# Fitting a minibinder to mycothiol acetyltransferase

This site on mycothiol acetyltransferase mixes aromatic and aliphatic side chains with charged groups and exposed loop backbone. A binder has to cover the greasy surfaces without stranding polar atoms away from water. We start with a helical minibinder of 76 residues and test each candidate against the current lead, the best design so far. Every structure and binding outcome here is a computational prediction, not a measurement.

Target sequence: MDQITFTNRDSRTSLGVRLATEEDLLELDRIDRALFGPMHYPFFVLRQLFDVHGQNLLVLADKHSLYGYVLLGTNRASELGWILGLGVDEPSRRSGHGRRLMLASLRQAAAMGLREVRLTVEPENAAAIQLYRSLGFTAGEQRDECFGPGGDRLTMSATLPAATV

Starting binder: SELEDVFRELLAVARKRGYSESKAVLLFGPMYRLFAKAYGGNEEATLKRLRDVVRDPERFKKRAKSFSEFYEDFDF

The two are predicted to dock like this:
């Protein structure tokens, strides 16, 4: 069993998923700039996400580099989570890194007692939809231009196993 | 910066309406990027639209079905 979990030490010689640390913020900033160019978050936003939601911010890293991140938003009262961001460094996009991050985030959500995780995706992004289906997400209805032209989103959801008492 | 100012305005609106500041922090990024995509990366248009939402979120929710779904699933 090779766990993509937090049981491995941070200094692993192989690639693993772990909680983000303060030291990751500069590299997260680099990844965000590479993915979004002029629309990247300013550093203060990444800092606040870390300070307020750091327990839900996972990174894929080895001892030399950071390859991606996933952000889980949670509503424990409704047992619902949302994948609010999934960013994989451009050279690594075809290496299964998105799947590894998503699996780790879903396991974290289940461990937190969440019963359902949702996300939105562009309906035309067949590769992302295929990935999410392989992880147990199913498509809901709904296309919608809520944010202007090209703003259509497909909501997908996955049911998680019930937390053990 | 202009983006930082818009973000602070969003937090102020969230606080005044009794919304969780934690929720506002979490949702700002996805909202920003959806508008940026809609306006082809035009920063000025993106920021103007974000300010519109910050200043009148109820009008925006009436015009934006997917935003309502996205926003209402989060706890206050």
């Amino acid at each position: 069993m090779d766990q993509i979990t937090f049981t491995n030490r941070d200094s692993r010689t192989s690639l693993g998923v772990r909680l983000a640390t303060e030291e990751d913020l500069l590299e997260l900033d680099r990844i965000d700039r590479a993915l979004f160019g002029p629309m990247h978050y300013p550093f203060f936003v990444l800092r606040q996400l870390f300070d307020v939601h750091g327990q839900n911010l996972l990174v894929l890293a080895d001892k030399h580099s950071l390859y991606g991140y996933v952000l889980l938003g949670t509503n424990r009262a409704s047992e619902l989570g949302w994948i609010l961001g999934l960013g994989v460094d451009e050279p690594s996009r075809r290496s299964g890194h998105g799947r590894r991050l998503m699996l780790a985030s879903l396991r974290q959500a289940a461990a937190m007692g969440l019963r359902e995780v949702r996300l939105t995706v562009e309906p035309e992004n067949a590769a992302a939809i295929q990935l999410y289906r392989s992880l147990g997400f199913t498509a809901g209805e709904q296309r919608d231009e809520c944010f202007g032209p090209g703003g259509d989103r497909l909501t997908m959801s996955a049911t998680l196993p019930a937390a053990t008492v | 910066s202009e983006l930082e100012d818009v973000f602070r305005e969003l937090l102020a609106v969230a606080r005044k309406r009794g919304y969780s500041e934690s929720k506002a922090v979490l949702l700002f990024g996805p909202m920003y990027r959806l508008f940026a995509k809609a306006y082809g990366g035009n920063e000025e248009a993106t920021l103007k639209r974000l300010r519109d939402v910050v200043r009148d979120p109820e009008r925006f929710k009436k015009r934006a079905k997917s935003f309502s779904e996205f926003y209402e699933d989060f706890d206050f």

## Helix 2 and the surface around target H53

The first candidate combines L26F, Y32L, K37R and F74I. Binder L26 packs against target H53, L71, G73 and L84, and K37 forms a salt bridge with target E122 while lying near the like charge of target R153. Binder Y32 only grazes target P38 and M39, as F74 does target N75.

This variant is predicted to engage the target less strongly than the starting design, which remains the current lead. No reliable pose emerges, so there are no new contacts to read. A phenyl ring may fit poorly where leucine sat, but any of the edits could be responsible.

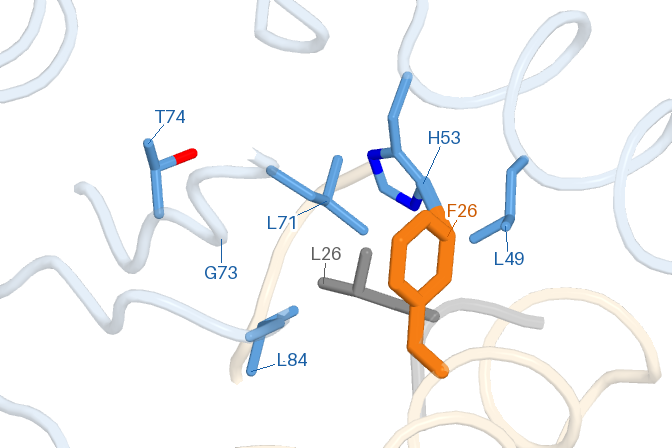
L26F, with the old side chain in gray, the new one in orange and target residues, including H53, L71, G73 and L84, in blue. These views use one predicted model apiece and draw its polar contacts as dashes; the text follows the consensus of the predictions, so the two can differ.

Next come L26E and Y32H, replacing the same well-packed leucine and lightly engaged tyrosine.

The prediction is a large regression from the current lead, again without a trustworthy pose. Burying a carboxylate on a largely nonpolar surface usually costs a great deal, which makes L26E a plausible cause, though Y32H may contribute.

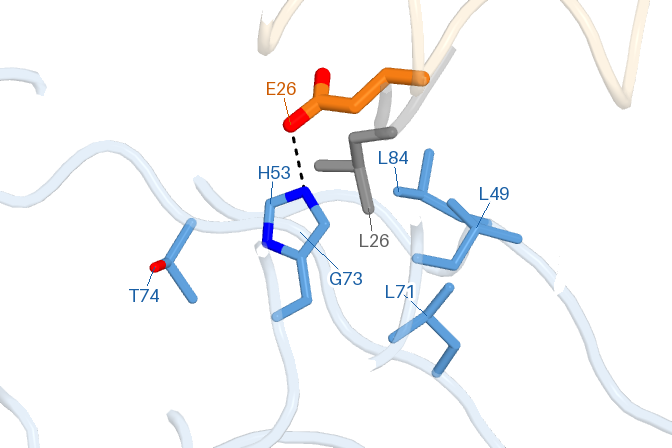
L26E beside target L49, H53, L71 and L84.

## Helix 4 and the tail near target W82

Another candidate pairs P30A with F70Q. Binder P30, in helix 2, brushes target Y41 and L84, while F70, in helix 4, packs on target W82.

The computation flags an affinity gain, and both edits enter the current lead. The pose shifts: A30 packs on target F147, and Q70 hydrogen-bonds to target T120 while lying against C146 and F147. Binder Y71 takes over on target W82 and E21 reaches target V52, although L26, L34 and F35 each give up some packing. Removing proline may relax the helix, and glutamine suits a hydroxyl partner, but the effects cannot be separated.

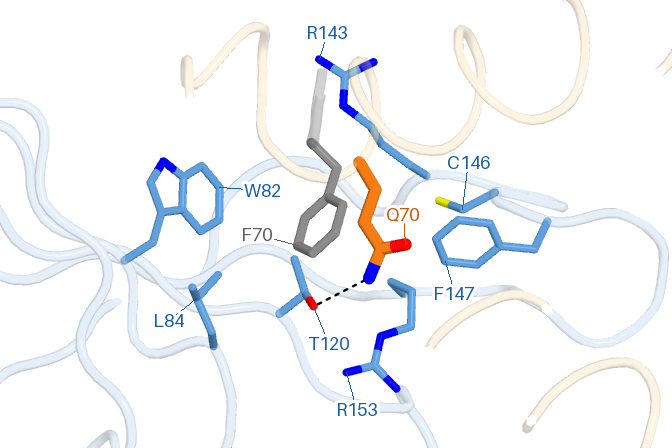
F70Q among target W82, T120, C146 and F147.

We now add K23F, G29A, D73G and F74L. Binder K23 and D73 have no lasting target contact, G29 sits loosely by target Y41 and V45, and F74, in this pose, packs on target G73, T74 and W82.

Compared with the current lead, this set is predicted to enhance affinity greatly, and all of it is carried forward. A29 packs on target Y41 and L49, and its backbone hydrogen-bonds to Y41. The binder's new G73 makes a backbone hydrogen bond to target N75, L74 keeps its predecessor's partners, and F23 stays uninvolved. Binder V25 and F76 gain packing on target V52 and H53 respectively, while polar links to target R143 disappear. Alanine plausibly fills a small gap and steadies the helix, and glycine may let the tail bend toward the target.

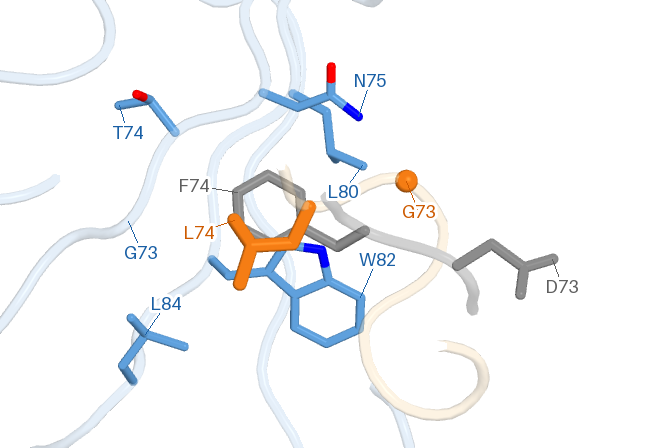
F74L and D73G near target G73, T74, N75 and W82.

## The edge along target F44, Q48 and V52

The next edits are L3V, V13A and E21R. Binder L3 packs on target P42, F44 and V45, V13 makes no regular contact, and E21 rests on target V52.

For this binder, the combination is predicted to be roughly binding-neutral, so the current lead stays. V3 loses target V45, A13 remains out of contact, and R21 keeps target V52 while adding a hydrogen bond to Q48. Such a bond may gain little if it merely replaces one to water.

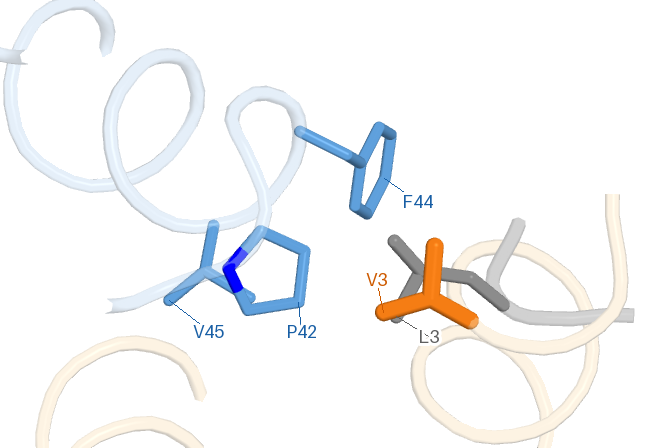
L3V beside target P42, F44 and V45.

E21R returns, this time with R63Y. Binder E21 lies on target V52, and R63 hydrogen-bonds to the backbone of target F147.

In the model, this variant engages the target about as strongly as the current lead, and it is not adopted. R21 again reaches target Q48, while Y63 trades the hydrogen bond for packing on target F147. Contacts elsewhere both come and go, so gains and losses may simply cancel.

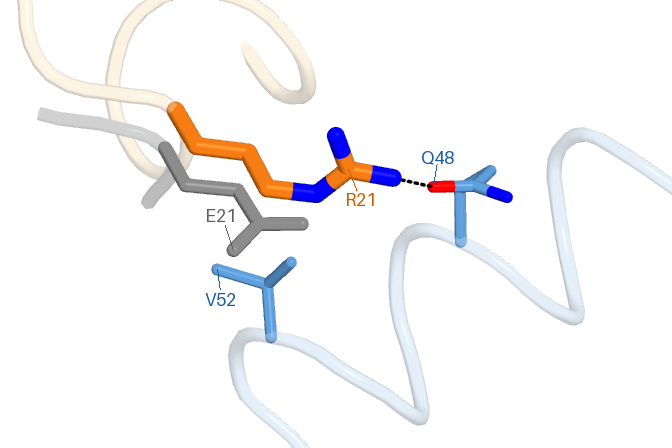
E21R near target Q48 and V52.

## Helix 2 from target H53 to D32

Consider S22F with A30M. The backbone of binder S22 hydrogen-bonds to target H53, and A30 now only lightly touches target Y41 and F147.

The computed result is a regression, and the current lead stands. F22 packs on target V52, H53 and L84, and M30 on target F147. However, the backbone bond at position 22 is gone, and binder L26 and F76 both lose target H53. The added bulk may displace neighbors that already fit well.

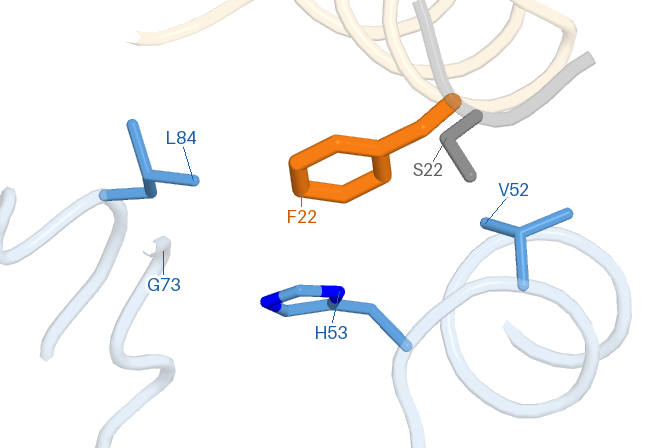
S22F among target V52, H53 and L84.

The following candidate carries R33Q and F76L. Binder R33 forms a salt bridge with target D32, packs on F36 and Y41, and hydrogen-bonds to the backbone of M39. Binder F76 covers target H53, G73 and L84.

The prediction flags a large affinity loss, and the edits are dropped. Q33 retains target M39 and Y41 but loses D32 and F36, while L76 merely skims target N75. Losing the charge pair and losing the aromatic cover could both matter.

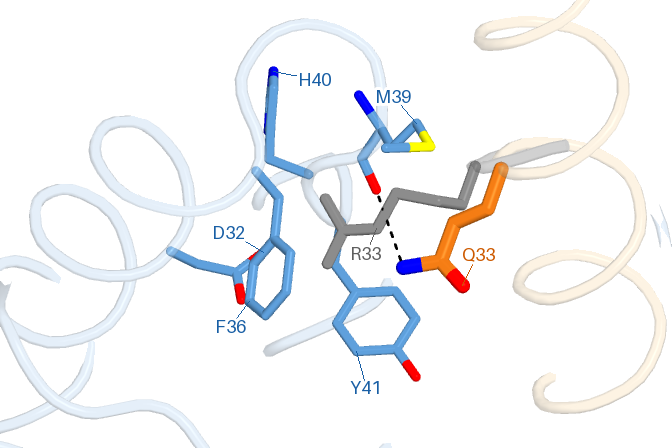
R33Q near target D32, F36, M39 and Y41.

R33F, F67Y and F76W alter that same salt-bridging arginine and tail phenylalanine, along with binder F67, which packs on target F147.

Together they are predicted to reduce affinity sharply, leaving the current lead in place. F33 packs on target M39, H40 and Y41 but makes neither of arginine's polar interactions. Y67 keeps target F147, and W76 keeps only target L84. As with glutamine, an uncharged residue at 33 leaves target D32 without its partner, a likely cost, although both candidates also disturb position 76.

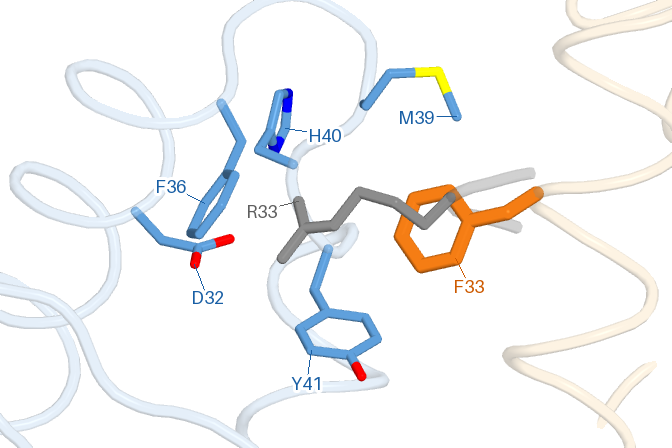
R33F near target D32, M39, H40 and Y41.

## The target's S78 loop and F147

Now take L3V, S22G and L74Q. Binder L3 lies on target P42, F44 and V45, S22 bonds through its backbone to target H53, and L74 packs on target G73, T74 and W82.

This combination is predicted to help binding and becomes the current lead. V3 again lets go of target V45, and G22 preserves the backbone bond. Q74 hydrogen-bonds to target S78 and the backbone of L80 while packing on L80 and W82. Binder M31, Y32 and E72 gain packing on target F147, Y41 and W82 respectively, though F76 leaves target H53. Glutamine seems well matched here, offering a carbon stem to the ring and an amide to the loop, but its share of the gain is not isolated.

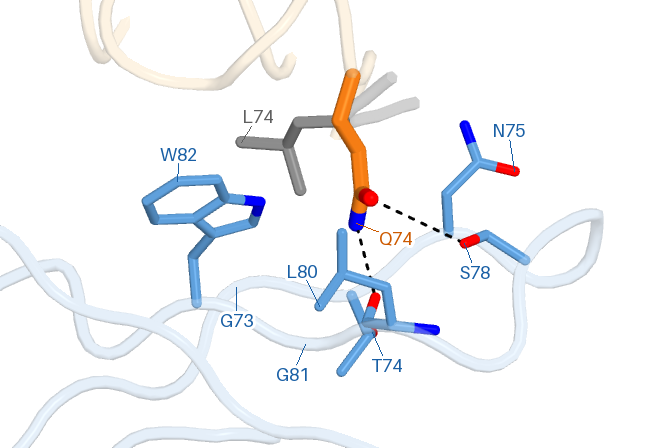
L74Q beside target S78, L80 and W82.

L26S and F67I change two hydrophobic contacts: binder L26 on target H53 and L84, and binder F67 on target F147.

This variant is modelled to engage the target far less strongly than the current lead and is set aside. S26 hydrogen-bonds to target H53 but gives up the packing, and I67 has no stable contact. Binder L27, A30 and M31 also lose target F147, suggesting that the cluster around that ring loosens as a whole.

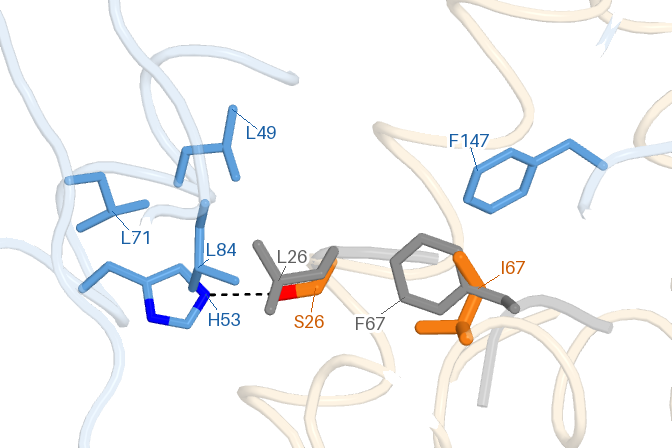
L26S and F67I with target H53, L84 and F147.

A further candidate combines A30V, G41P, E69Y and D75H. Binder A30 packs on target F147, and D75 makes a backbone hydrogen bond to target N75. Binder G41 grazes target P38 and M39, and E69 grazes target R143.

The predicted outcome is a steep regression, so nothing is kept. V30 still meets target F147 and P41 packs on target P38, but Y69 and H75 hold no contact. Binder K37 gains a salt bridge to target E122, whereas E72 loses target W82 and R118, and Q74 loses its bond to target L80. A loosened tail may explain the drop, though valine and proline could also strain the backbone.

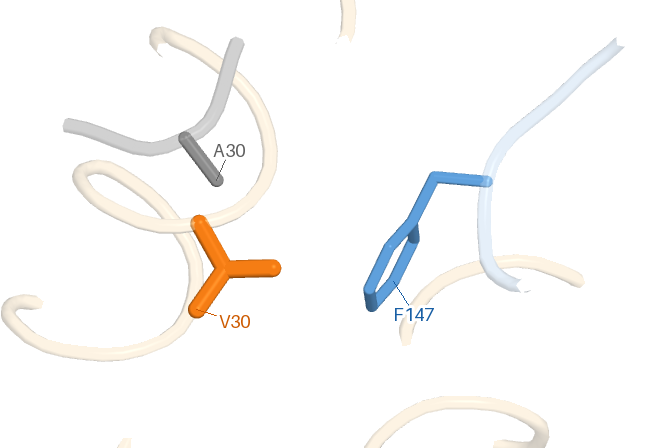
A30V next to target F147.

## Charged contacts and the rim

Next are E4F, R33K, E72Y and Q74K. Binder E4 lies on target F44, and R33 pairs with target D32 amid F36, M39 and Y41. In the tail, E72 packs on target W82 and forms a salt bridge with R118, while Q74 engages target S78, L80 and W82.

The model flags a large affinity loss, and the current lead is retained. F4 and K33 keep their predecessors' contacts, but the pose shifts. Y72 moves to target T74, N75 and S78, K74 packs only on target A77, and binder D75 and F76 shed contacts too. The tail is the likelier culprit, although lysine is not thereby shown to equal arginine.

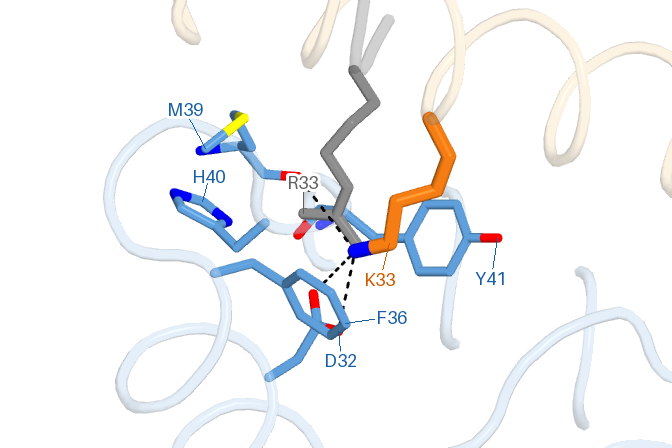
R33K near target D32, F36, M39 and Y41.

E21H and Q70E replace the binder glutamate resting on target V52 and the glutamine bonded to target T120.

The pair is predicted to roughly preserve affinity and is not taken up. H21 only skirts target Q48 and V52. E70 keeps the bond to target T120, packs against it and adds a salt bridge to target R153. The cost of desolvating that charge, or the weaker contact at 21, may offset the gain.

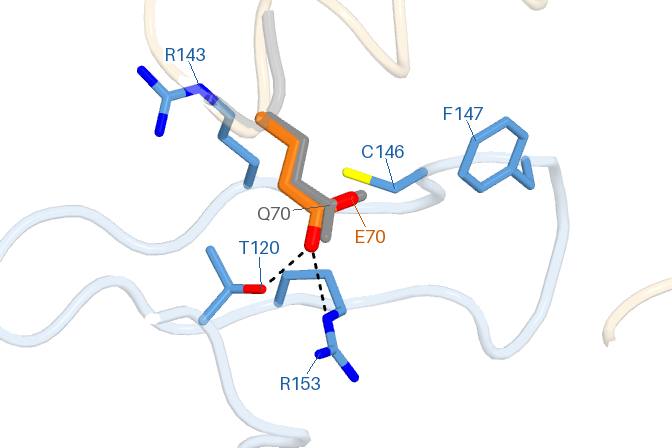
Q70E near target T120 and R153.

With F7W and E21W, tryptophans replace binder F7, which packs on target F44 and Q48, and E21, on target V52.

These edits are predicted to be about binding-neutral, and the current lead is unchanged. W7 keeps target F44 but loses Q48, and W21 hardly meets target V52. Binder E43 picks up target P42, but the larger rings themselves seem to find no extra surface.

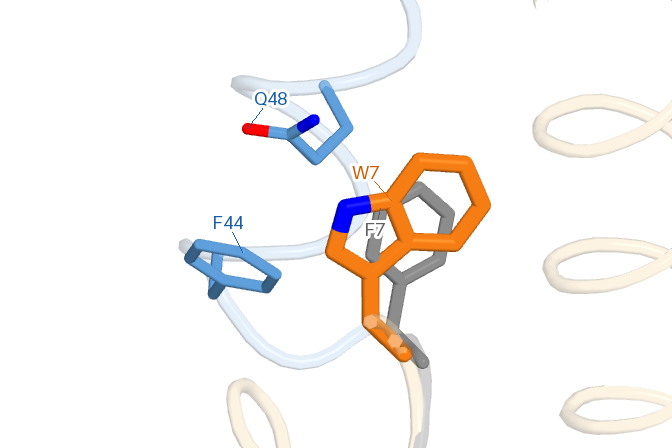
F7W beside target F44 and Q48.

## The whole interface

The best design overall carries L3V, S22G, K23F, G29A, P30A, F70Q, D73G and F74Q, the last by way of leucine. It is predicted to bind far better than the start, with a confidently modelled interface.

Final binder: SEVEDVFRELLAVARKRGYSEGFAVLLFAAMYRLFAKAYGGNEEATLKRLRDVVRDPERFKKRAKSFSEQYEGQDF

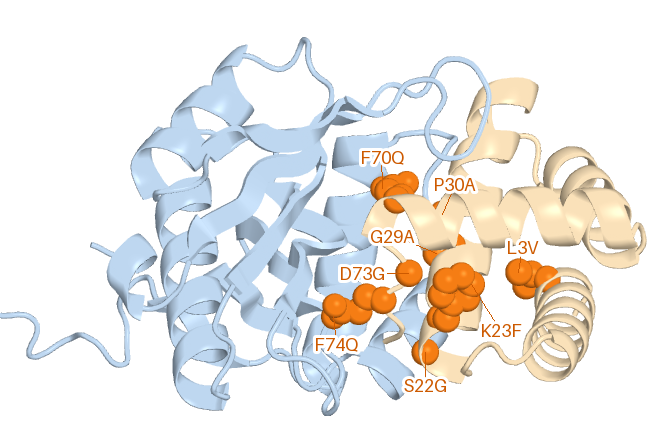
The final complex, with the target in pale blue, the binder in pale orange and side chains that differ from the start as orange spheres.

Because the edits came in groups, preferences at single positions are inferences. Along binder helix 2, the predictions favor leucine at 26 against target H53 and L84, small residues at 22, 29 and 30, and a positive charge at 33 facing target D32, with arginine the best supported. They favor enclosing target F147 with an aromatic at binder 67 and hydrophobic neighbors from helix 2.

Toward the binder's C-terminus, the favored pattern is a hydrogen-bonding side chain at 70 for target T120, glutamate at 72 for target R118, glycine at 73 and glutamine at 74 for the target's S78 loop. Binder Y71 and F76 pack on target W82 and L84. Binder positions 3, 7 and 21 appear tolerant, with little to gain. The predictions argue against polar or bulkier residues at 26, added bulk at 22 or 30, an uncharged residue at 33, and edits that pull the tail off target W82.